# Design review: an antibody Fv against centromere protein X

Target, vertebrate centromere protein X (possibly a single domain): MDQQWRANFKRATVGKLLAMHFKDEKTKVNADALKLMTSLLRLFVTEAAMRAGRQAESEAVDVVDVAHLEKVLPQLLLDF

Starting Fv, numbered sequentially along each chain: VH: DVQLVESGGGLVQPGGSRKLSCSASGFTFSDYNMHWVRQAPEKGLEWVAYISNDGDFKYYADTVKGRFTISRDDPKNTLFLQMTSLRSEDTAMYYCVRVTLLEGGEIEMFWGQGTTLTVSS VL: DIVMTQATSSVPVTPGESVSISCRSSKSENPLLQLLQLYWFLQRPGQSPQLLIYRGTNRASGVPDRFSGSGSGTAFTLTISRLEAEDVGVYYCMQKVFGRFTFGAGTKLELK

In silico complex, binder last:
């Protein structure tokens, strides 16, 4: 049985980042909203990485560089 | 004004090959991502393939991966679907579709009239 | 990957009644995200599919307010109140993920 490892964002980290940008210290993020944000970030980063990797592969290189990301990011926004 | 006209269907034997075309008019073709979607007789819709506006990103449904290739010729305003190793399950009406994300997350879709591919002995 | 299931293939209807059409996804790590990826289409006889609902609950431009979309968990529902004869056809749910689409099998509404 092959182990499939998938990286994910820690909810505590996402929660802290969101809280740093609230004007009112009493503002909180409920658990479902935090789960949604975490899932959305993973979805977006995963898609960006997959497209950038395919771009690098099509150029016969094994390192994803800034140029690959610059190409894929606008396309992601058109497809979201 | 947007028109998408598919062609190239017809009868093909199993294991055969066929290239579908979609002629676009009424818009700047090179600005748009394009899709192929198919609908088998008495069956539902199935997304087949996607190509980005610059032609550099292509995606395929698992059912066709490795057998079909989407491509575009922007100077001729034409989208293509090259199909090989055809199976009876590939029998369907094939549609060329322009899909655009609008403000607010709505999508705008323009569908061609379709071209029929029949894969049969 | 994801399978979109419309368990009911056909529903006989009468104008004026309210009808609900169901769609279920095979799995979800986040049902709220999955609802935001959900779209509903109507294909009338002889016509191309028409967008009805986007992002799970929003009516597309020009779609009458008798159409509404909702979701709970991995189950999604399109509801048509005061159905009209022109609403007959095949209804599809679809998940959209960055230009990749997954359609359900469709649910046909037809007059009794």
């Amino acid at each position: 049985m092959d182990q499939q490892w998938r990286a994910n964002f820690k909810r505590a980290t996402v929660g802290k980042l969101l809280a740093m940008h609230f004007k009112d210290e009493k503002t909180k993020v409920n658990a479902d909203a935090l789960k949604l944000m975490t899932s959305l970030l993973r979805l977006f980063v995963t898609e960006a990485a997959m497209r950038a990797g395919r771009q690098a592969e099509s150029e016969a290189v094994d390192v994803v560089d800034v140029a690959h990301l610059e190409k894929v990011l606008p396309q992601l926004l058109l497809d979201f | 004004d947007v028109q998408l006209v598919e062609s190239g269907g017809g009868l093909v034997q199993p294991g055969g090959s066929r290239k579908l075309s979609c002629s676009a008019s009424g818009f700047t073709f090179s600005d748009y991502n394009m899709h192929w979607v198919r609908q088998a007789p008495e069956k539902g819709l199935e997304w087949v393939a996607y190509i980005s506006n610059d032609g550099d990103f292509k995606y395929y449904a698992d059912t066709v991966k490795g057998r079909f290739t989407i491509s575009r010729d922007d100077p001729k305003n034409t989208l293509f679907l090259q199909m090989t190793s055809l199976r009876s399950e590939d029998t369907a009406m094939y549609y060329c579709v322009r899909v655009t994300l609008l403000e607010g997350g709505e999508i705008e879709m323009f569908w061609g009239q379709g071209t029929t591919l029949t894969v049969s002995s | 990957d994801i399978v979109m299931t419309q368990a009911t293939s056909s529903v006989p209807v009468t104008p004026g009644e309210s009808v609900s059409i169901s769609c279920r996804s095979s799995k979800s790590e986040n049902p709220l995200l999955q609802l935001l990826q959900l779209y509903w289409f109507l294909q009338r006889p002889g016509q191309s599919p028409q967008l009805l609902i986007y992002r799970g609950t929003n009516r597309a431009s020009g779609v009458p307010d008798r159409f509404s979309g909702s979701g709970s968990g991995t189950a999604f529902t399109l509801t048509i109140s005061r159905l009209e004869a022109e609403d007959v056809g095949v209804y599809y749910c679809m998940q959209k993920v960055f230009g990749r689409f997954t359609f359900g099998a469709g649910t046909k509404l037809e007059l009794k």

Structures and binding effects alike were evaluated in silico, not measured.

## Candidate 1: heavy Asn33→Glu + heavy Tyr50→Phe

Heavy Asn33→Glu + heavy Tyr50→Phe ranked lower than the starting design, which remained the reference. Asn33 in CDR-H1 and Tyr50 in CDR-H2 had both hydrogen-bonded to target Asp79. The candidate could not be placed reliably, so its contacts were unknown. Removing two hydrogen-bond donors and setting a carboxylate beside an aspartate was probably unfavorable, although the two substitutions' effects could not be separated.

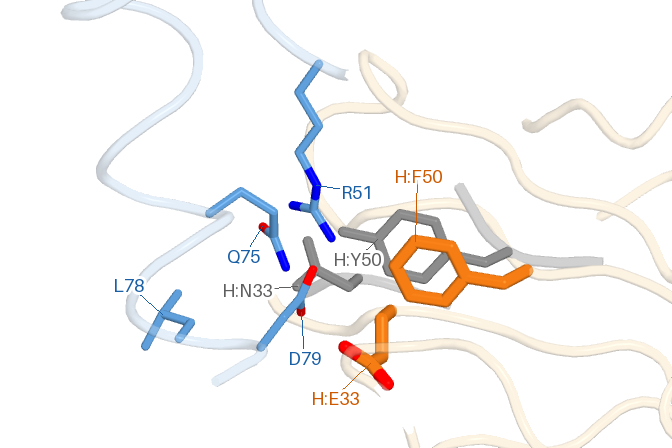
Heavy Asn33→Glu + heavy Tyr50→Phe, with old side chains in gray, new ones in orange, and target Arg51, Gln75, Leu78 and Asp79 in blue. Dashes in these pictures mark polar contacts in a single prediction; a bond that most other predictions lack is treated as absent in the text.

## Candidate 2: heavy Leu101→Phe

With heavy Leu101→Phe, predicted binding was weaker, and leucine was kept. This CDR-H3 residue had rested against target Leu78 and Phe80, whereas phenylalanine lay against Leu78 and Asp79. Nearby, heavy Asn33 switched its hydrogen bond from target Asp79 to Gln75. The rigid ring appeared to fit less well, giving up a hydrophobic partner and disturbing the neighboring polar contacts.

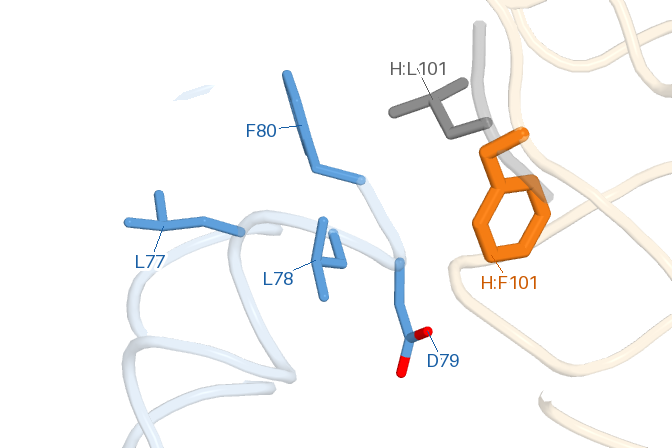
Heavy Leu101→Phe beside target Leu77, Leu78, Asp79 and Phe80.

## Candidate 3: heavy Phe57→Glu + heavy Ile107→Val

Heavy Phe57→Glu + heavy Ile107→Val ranked higher and became the reference. In CDR-H2, Phe57 had lain across target Arg51, Gln55, Val72 and Gln75, a mostly polar surface. Glutamate still touched target Arg51, and it formed a salt bridge with Arg54 and a hydrogen bond with Gln55. In CDR-H3, Ile107 had made no lasting contact, and valine only grazed target Phe80.

Elsewhere, heavy Tyr50 gained a hydrogen bond to target Arg51, and heavy Ser52 settled against target Gln75. An acid plausibly suited this arginine-bearing patch better than a ring did, but neither substitution was tested alone.

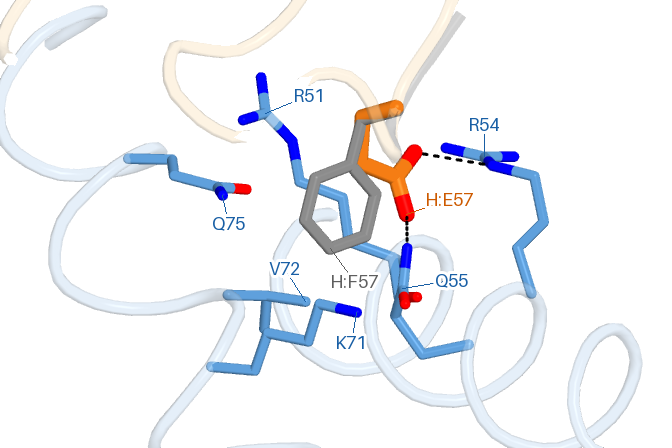
Heavy Phe57→Glu among target Arg51, Arg54, Gln55, Lys71, Val72 and Gln75.

## Candidate 4: heavy Asn33→Arg + light Gly99→Asn

Combining heavy Asn33→Arg + light Gly99→Asn gave weaker predicted binding, so the reference stood. Heavy Asn33 had hydrogen-bonded to target Asp79 and the Gln75 backbone; arginine instead formed a salt bridge with Asp79 and leaned on Leu78. In CDR-L3, asparagine turned glycine's marginal contact with target Arg51 into a hydrogen bond.

These new contacts came with rearrangements. Heavy Glu57 moved its salt bridge from target Arg54 to Arg51 and approached the like-charged Asp79, while heavy Tyr50 and Asp56 lost hydrogen bonds. Those costs may have outweighed the local gains.

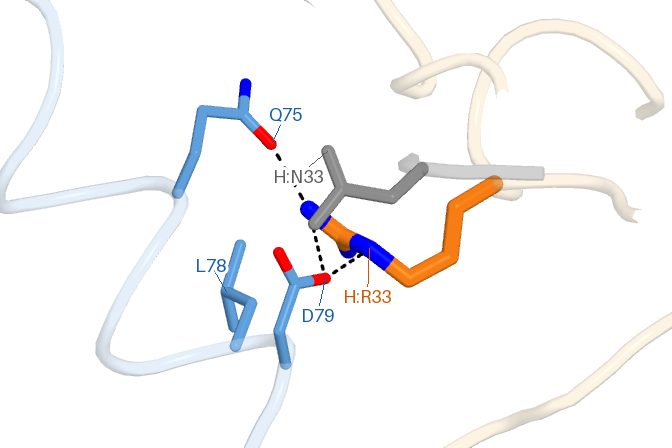
Heavy Asn33→Arg with target Gln75, Leu78 and Asp79.

## Candidate 5: heavy Tyr59→Trp + heavy Leu101→Tyr

The candidate carrying heavy Tyr59→Trp + heavy Leu101→Tyr ranked far lower and was dropped. Heavy Tyr59 had lain against target Arg51 and Arg54, hydrogen-bonding to the former. Heavy Leu101 had contacted target Leu78 and Phe80 and shared a backbone hydrogen bond with Leu78. No dependable structure emerged for the candidate. Crowding by the larger rings would fit the earlier result for heavy Phe101, but either site could have caused the loss.

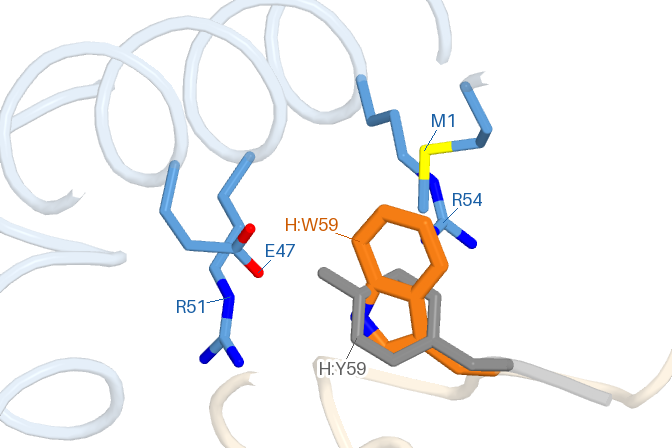
Heavy Tyr59→Trp near target Glu47, Arg51 and Arg54.

## Candidate 6: heavy Asn33→Arg + heavy Thr100→Trp

After heavy Asn33→Arg + heavy Thr100→Trp, predicted binding was far weaker, and neither was retained. In the reference, heavy Asn33 hydrogen-bonded to target Gln75 and Asp79, while heavy Thr100 only brushed target Leu78. The new complex was too uncertain to interpret. Two bulky side chains may have overfilled the space beside this stretch of target helix.

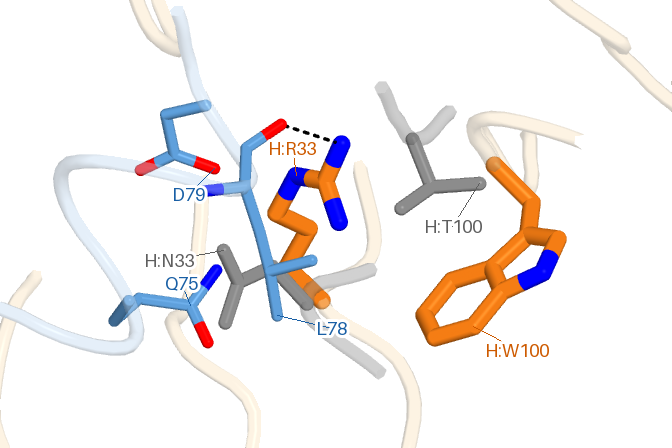
Heavy Asn33→Arg + heavy Thr100→Trp alongside target Gln75, Leu78 and Asp79.

## Candidate 7: heavy Ser52→Pro + light Phe98→Val

Heavy Ser52→Pro + light Phe98→Val ranked far lower, leaving the reference unchanged. Light Phe98 in CDR-L3 had nestled among target Leu43, Phe44, Glu47, Leu76, Asp79 and Phe80, and heavy Ser52 had touched target Gln75. The candidate had no trustworthy binding geometry. Valine was probably too short to fill that largely hydrophobic pocket, and proline may also have distorted CDR-H2.

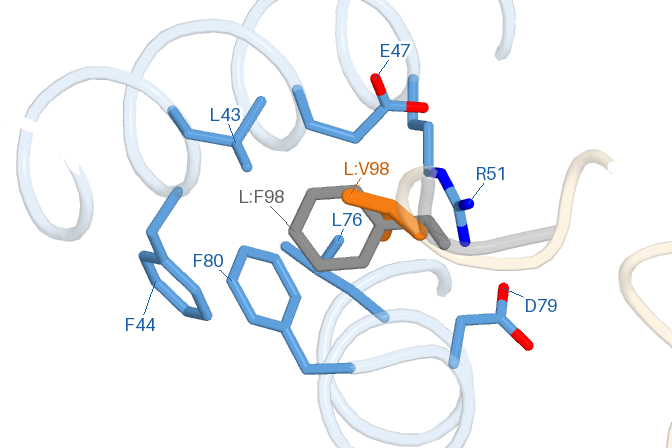
Light Phe98→Val amid target Leu43, Phe44, Glu47, Leu76, Asp79 and Phe80.

## Candidate 8: light Leu33→Asp + light Lys96→Arg

For light Leu33→Asp + light Lys96→Arg, predicted binding was much weaker, and the pair was discarded. Leu33 in CDR-L1 had covered target Leu36, Ser39, Leu40 and Leu43, while Lys96 in CDR-L3 had hydrogen-bonded to the backbone of target Asp79. The replacements could not be located with confidence. Burying a carboxylate against leucines would be costly, and arginine's broader tip may not have reproduced lysine's backbone contact.

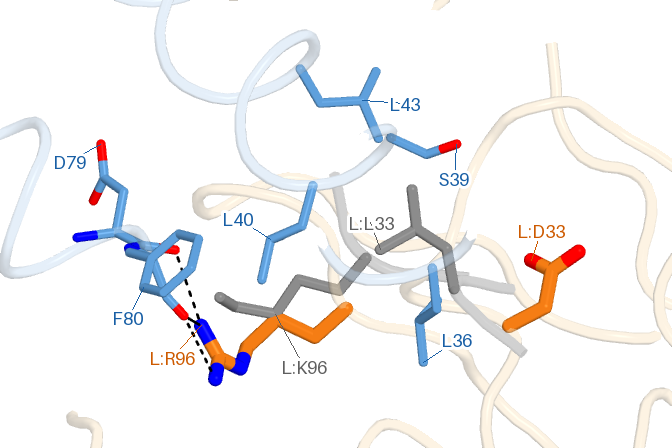
Light Leu33→Asp + light Lys96→Arg with target Leu36, Ser39, Leu40, Leu43, Asp79 and Phe80.

## Candidate 9: light Asn30→Asp

Light Asn30→Asp ranked higher and was carried into the reference. In CDR-L1, asparagine had touched and hydrogen-bonded to target Ser39. Aspartate kept the hydrogen bond and added a salt bridge with target Arg42. Heavy Asp54 also paired with target Lys71 and light Leu32 met target Asp32, although heavy Tyr59 lost its hydrogen bond to target Arg51. The gain belonged to this single substitution, probably because it supplied a complementary charge with almost no change in shape.

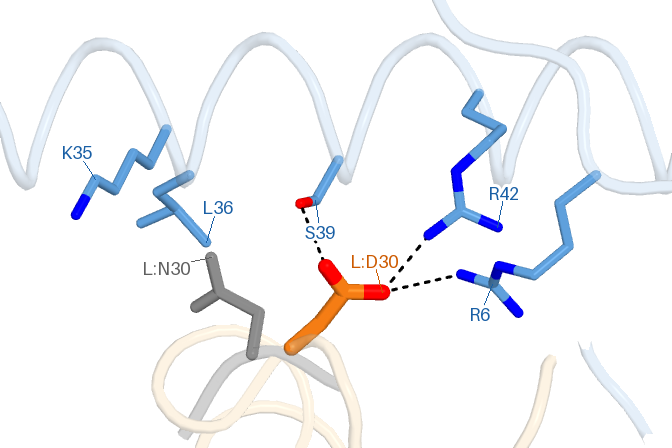
Light Asn30→Asp near target Lys35, Leu36, Ser39 and Arg42.

## Candidate 10: heavy Asn33→Ala + light Gly99→Ala

With heavy Asn33→Ala + light Gly99→Ala, predicted binding was stronger, and both entered the reference. Heavy Ala33 gave up asparagine's hydrogen bond to target Asp79 and only skimmed Gln75 and Asp79. Light Ala99, like glycine before it, scarcely reached target Arg51 and Asp79.

Light Arg55 gained a hydrogen bond to the backbone of target Phe80, heavy Asn53 now bonded to target Gln75 through its own backbone, and heavy Glu57 lost its salt bridge with target Arg54. These contacts did not clearly explain the gain, and neither alanine could be credited alone.

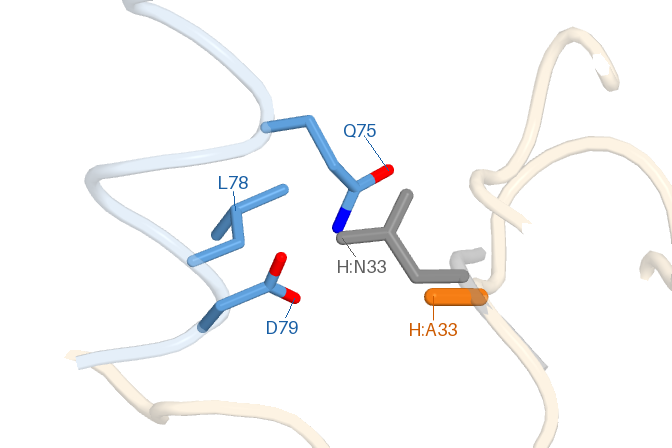
Heavy Asn33→Ala beside target Gln75, Leu78 and Asp79.

## Candidate 11: heavy Asp56→Gly + light Pro31→Tyr

Heavy Asp56→Gly + light Pro31→Tyr ranked about level with the reference and was not adopted. Glycine preserved the backbone hydrogen bond to target Gln55 but lost aspartate's packing and salt bridge with target Lys71. Neither proline nor tyrosine at light position 31 engaged the target consistently. The salt bridge therefore seemed dispensable, unless the second substitution masked its loss.

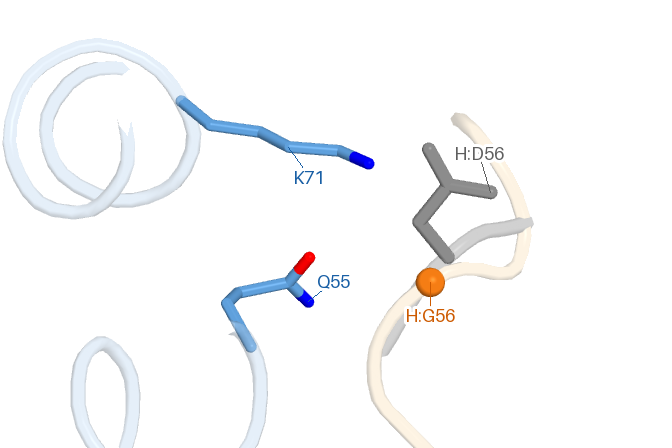
Heavy Asp56→Gly with target Gln55 and Lys71.

## Candidate 12: heavy Asn53→Leu

Heavy Asn53→Leu left predicted binding essentially unchanged, so asparagine stayed. Both residues hydrogen-bonded to target Gln75 through their backbone, and leucine also rested against it. The bond did not require a particular side chain, which may explain the tolerance.

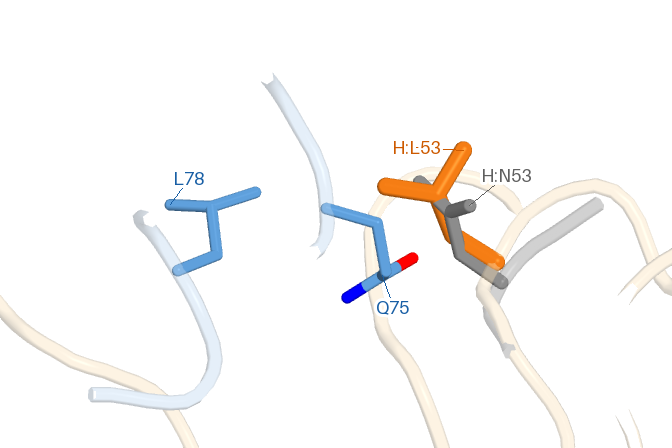
Heavy Asn53→Leu next to target Gln75 and Leu78.

## Candidate 13: light Lys96→Val

Light Lys96→Val ranked far lower and was set aside. In the reference, lysine donated hydrogen bonds to the backbone of target Asp79 and Phe80, at the very end of the target sequence. The candidate yielded no reliable pose. Valine lacks both the reach and the charged amine, and either deficit could have accounted for the drop.

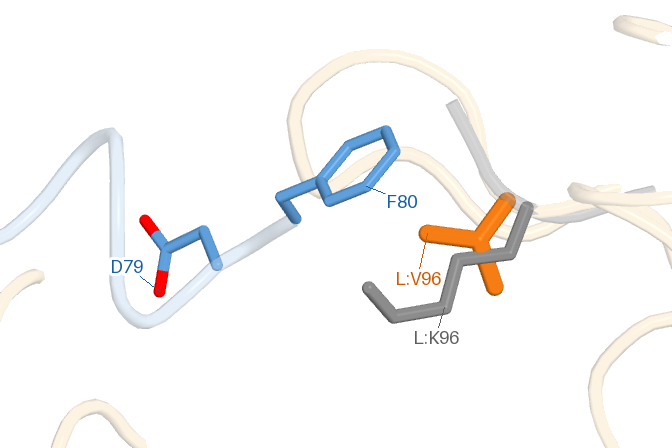
Light Lys96→Val, laid onto the reference's pose, with target Asp79 and Phe80.

## Candidate 14: light Lys96→Leu

With light Lys96→Leu, predicted binding was also far weaker, and lysine was retained. Leucine is longer than valine but equally unable to replace the hydrogen bonds to target Asp79 and Phe80, and the complex was again poorly defined. Together, these single substitutions suggested that the site needed lysine's long, positively charged donor, for which hydrophobic bulk could not compensate.

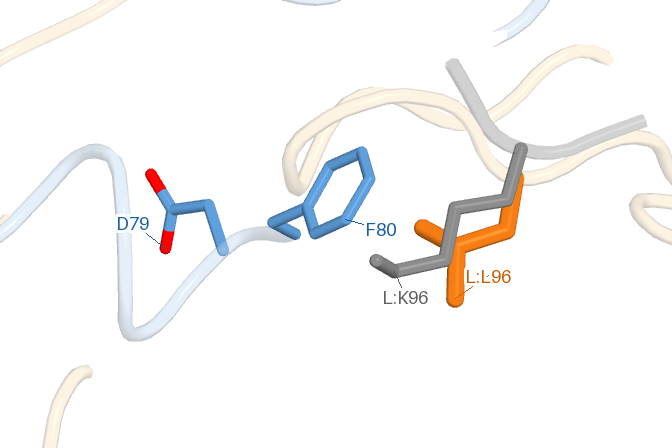
Light Lys96→Leu beside target Asp79 and Phe80.

## Candidate 15: heavy Ala33→Val + heavy Ser52→Glu

The pair heavy Ala33→Val + heavy Ser52→Glu ranked much lower, and the reference held. Valine pressed against target Gln75, which alanine had only skimmed, and glutamate contacted the same residue, as serine had.

Along CDR-H2, Asn53 and Asp56 lost their backbone hydrogen bonds to target Gln75 and Gln55, respectively, and heavy Asp54 lost its salt bridge with target Lys71. Heavy Glu57 regained its bridge to target Arg54, and light Leu33 reached target Leu43. Added bulk around target Gln75 may have displaced the loop, although the new charge could also have contributed.

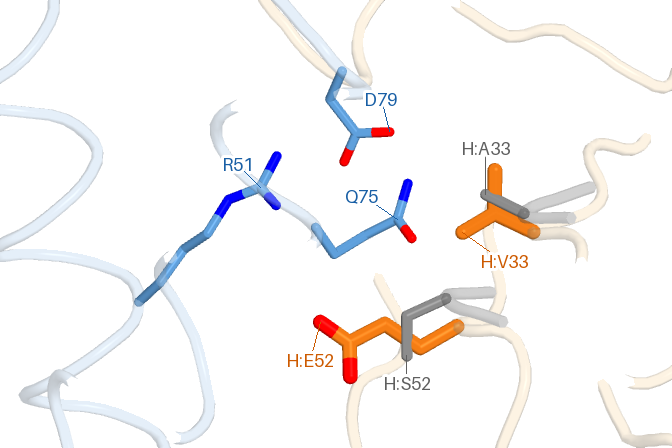
Heavy Ala33→Val + heavy Ser52→Glu near target Arg51, Gln75 and Asp79.

## The final design

Candidate 10 was the best overall, carrying heavy Asn33→Ala + Phe57→Glu + Ile107→Val and light Asn30→Asp + Gly99→Ala. It ranked far higher than the starting design, and its interface was predicted with moderate confidence.

Final Fv: VH: DVQLVESGGGLVQPGGSRKLSCSASGFTFSDYAMHWVRQAPEKGLEWVAYISNDGDEKYYADTVKGRFTISRDDPKNTLFLQMTSLRSEDTAMYYCVRVTLLEGGEVEMFWGQGTTLTVSS VL: DIVMTQATSSVPVTPGESVSISCRSSKSEDPLLQLLQLYWFLQRPGQSPQLLIYRGTNRASGVPDRFSGSGSGTAFTLTISRLEAEDVGVYYCMQKVFARFTFGAGTKLELK

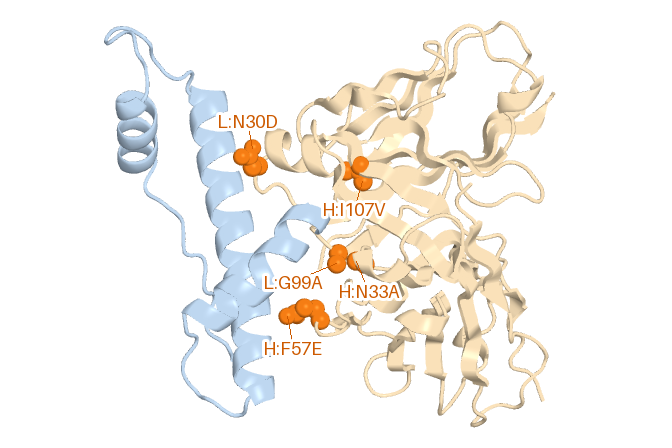
The whole final complex, with the target in pale blue, the binder in pale orange and side chains that differ from the start as orange spheres.

## What this target wants from a binder

The predictions most clearly favored lysine at light position 96, donating hydrogen bonds to the backbone of target Asp79 and Phe80. They also favored leucine over aromatic rings at heavy position 101, against target Leu78 and Phe80. Light Phe98 in the hydrophobic pocket, light Leu33 on the leucine-rich patch, heavy Tyr50 at target Asp79 and heavy Tyr59 against target Arg51 and Arg54 appeared to carry the interface too, although each was replaced only in a pair.

Near the target's arginines, the predictions favored acids: aspartate at light position 30 and, less certainly, glutamate at heavy position 57. Neither kept its salt bridge in the final structure, so general charge complementarity may have mattered more than a specific pairing. Alanines at heavy position 33 and light position 99 were favored together, while heavy positions 53 and 56 and light position 31 tolerated the changes tried.

The predictions disfavored hydrophobic replacements for light Lys96, along with combinations that put charge on the target's leucine patch, shrank light Phe98 or added bulk beside target Gln75, Leu78 and Asp79 at heavy positions 33, 52 and 100.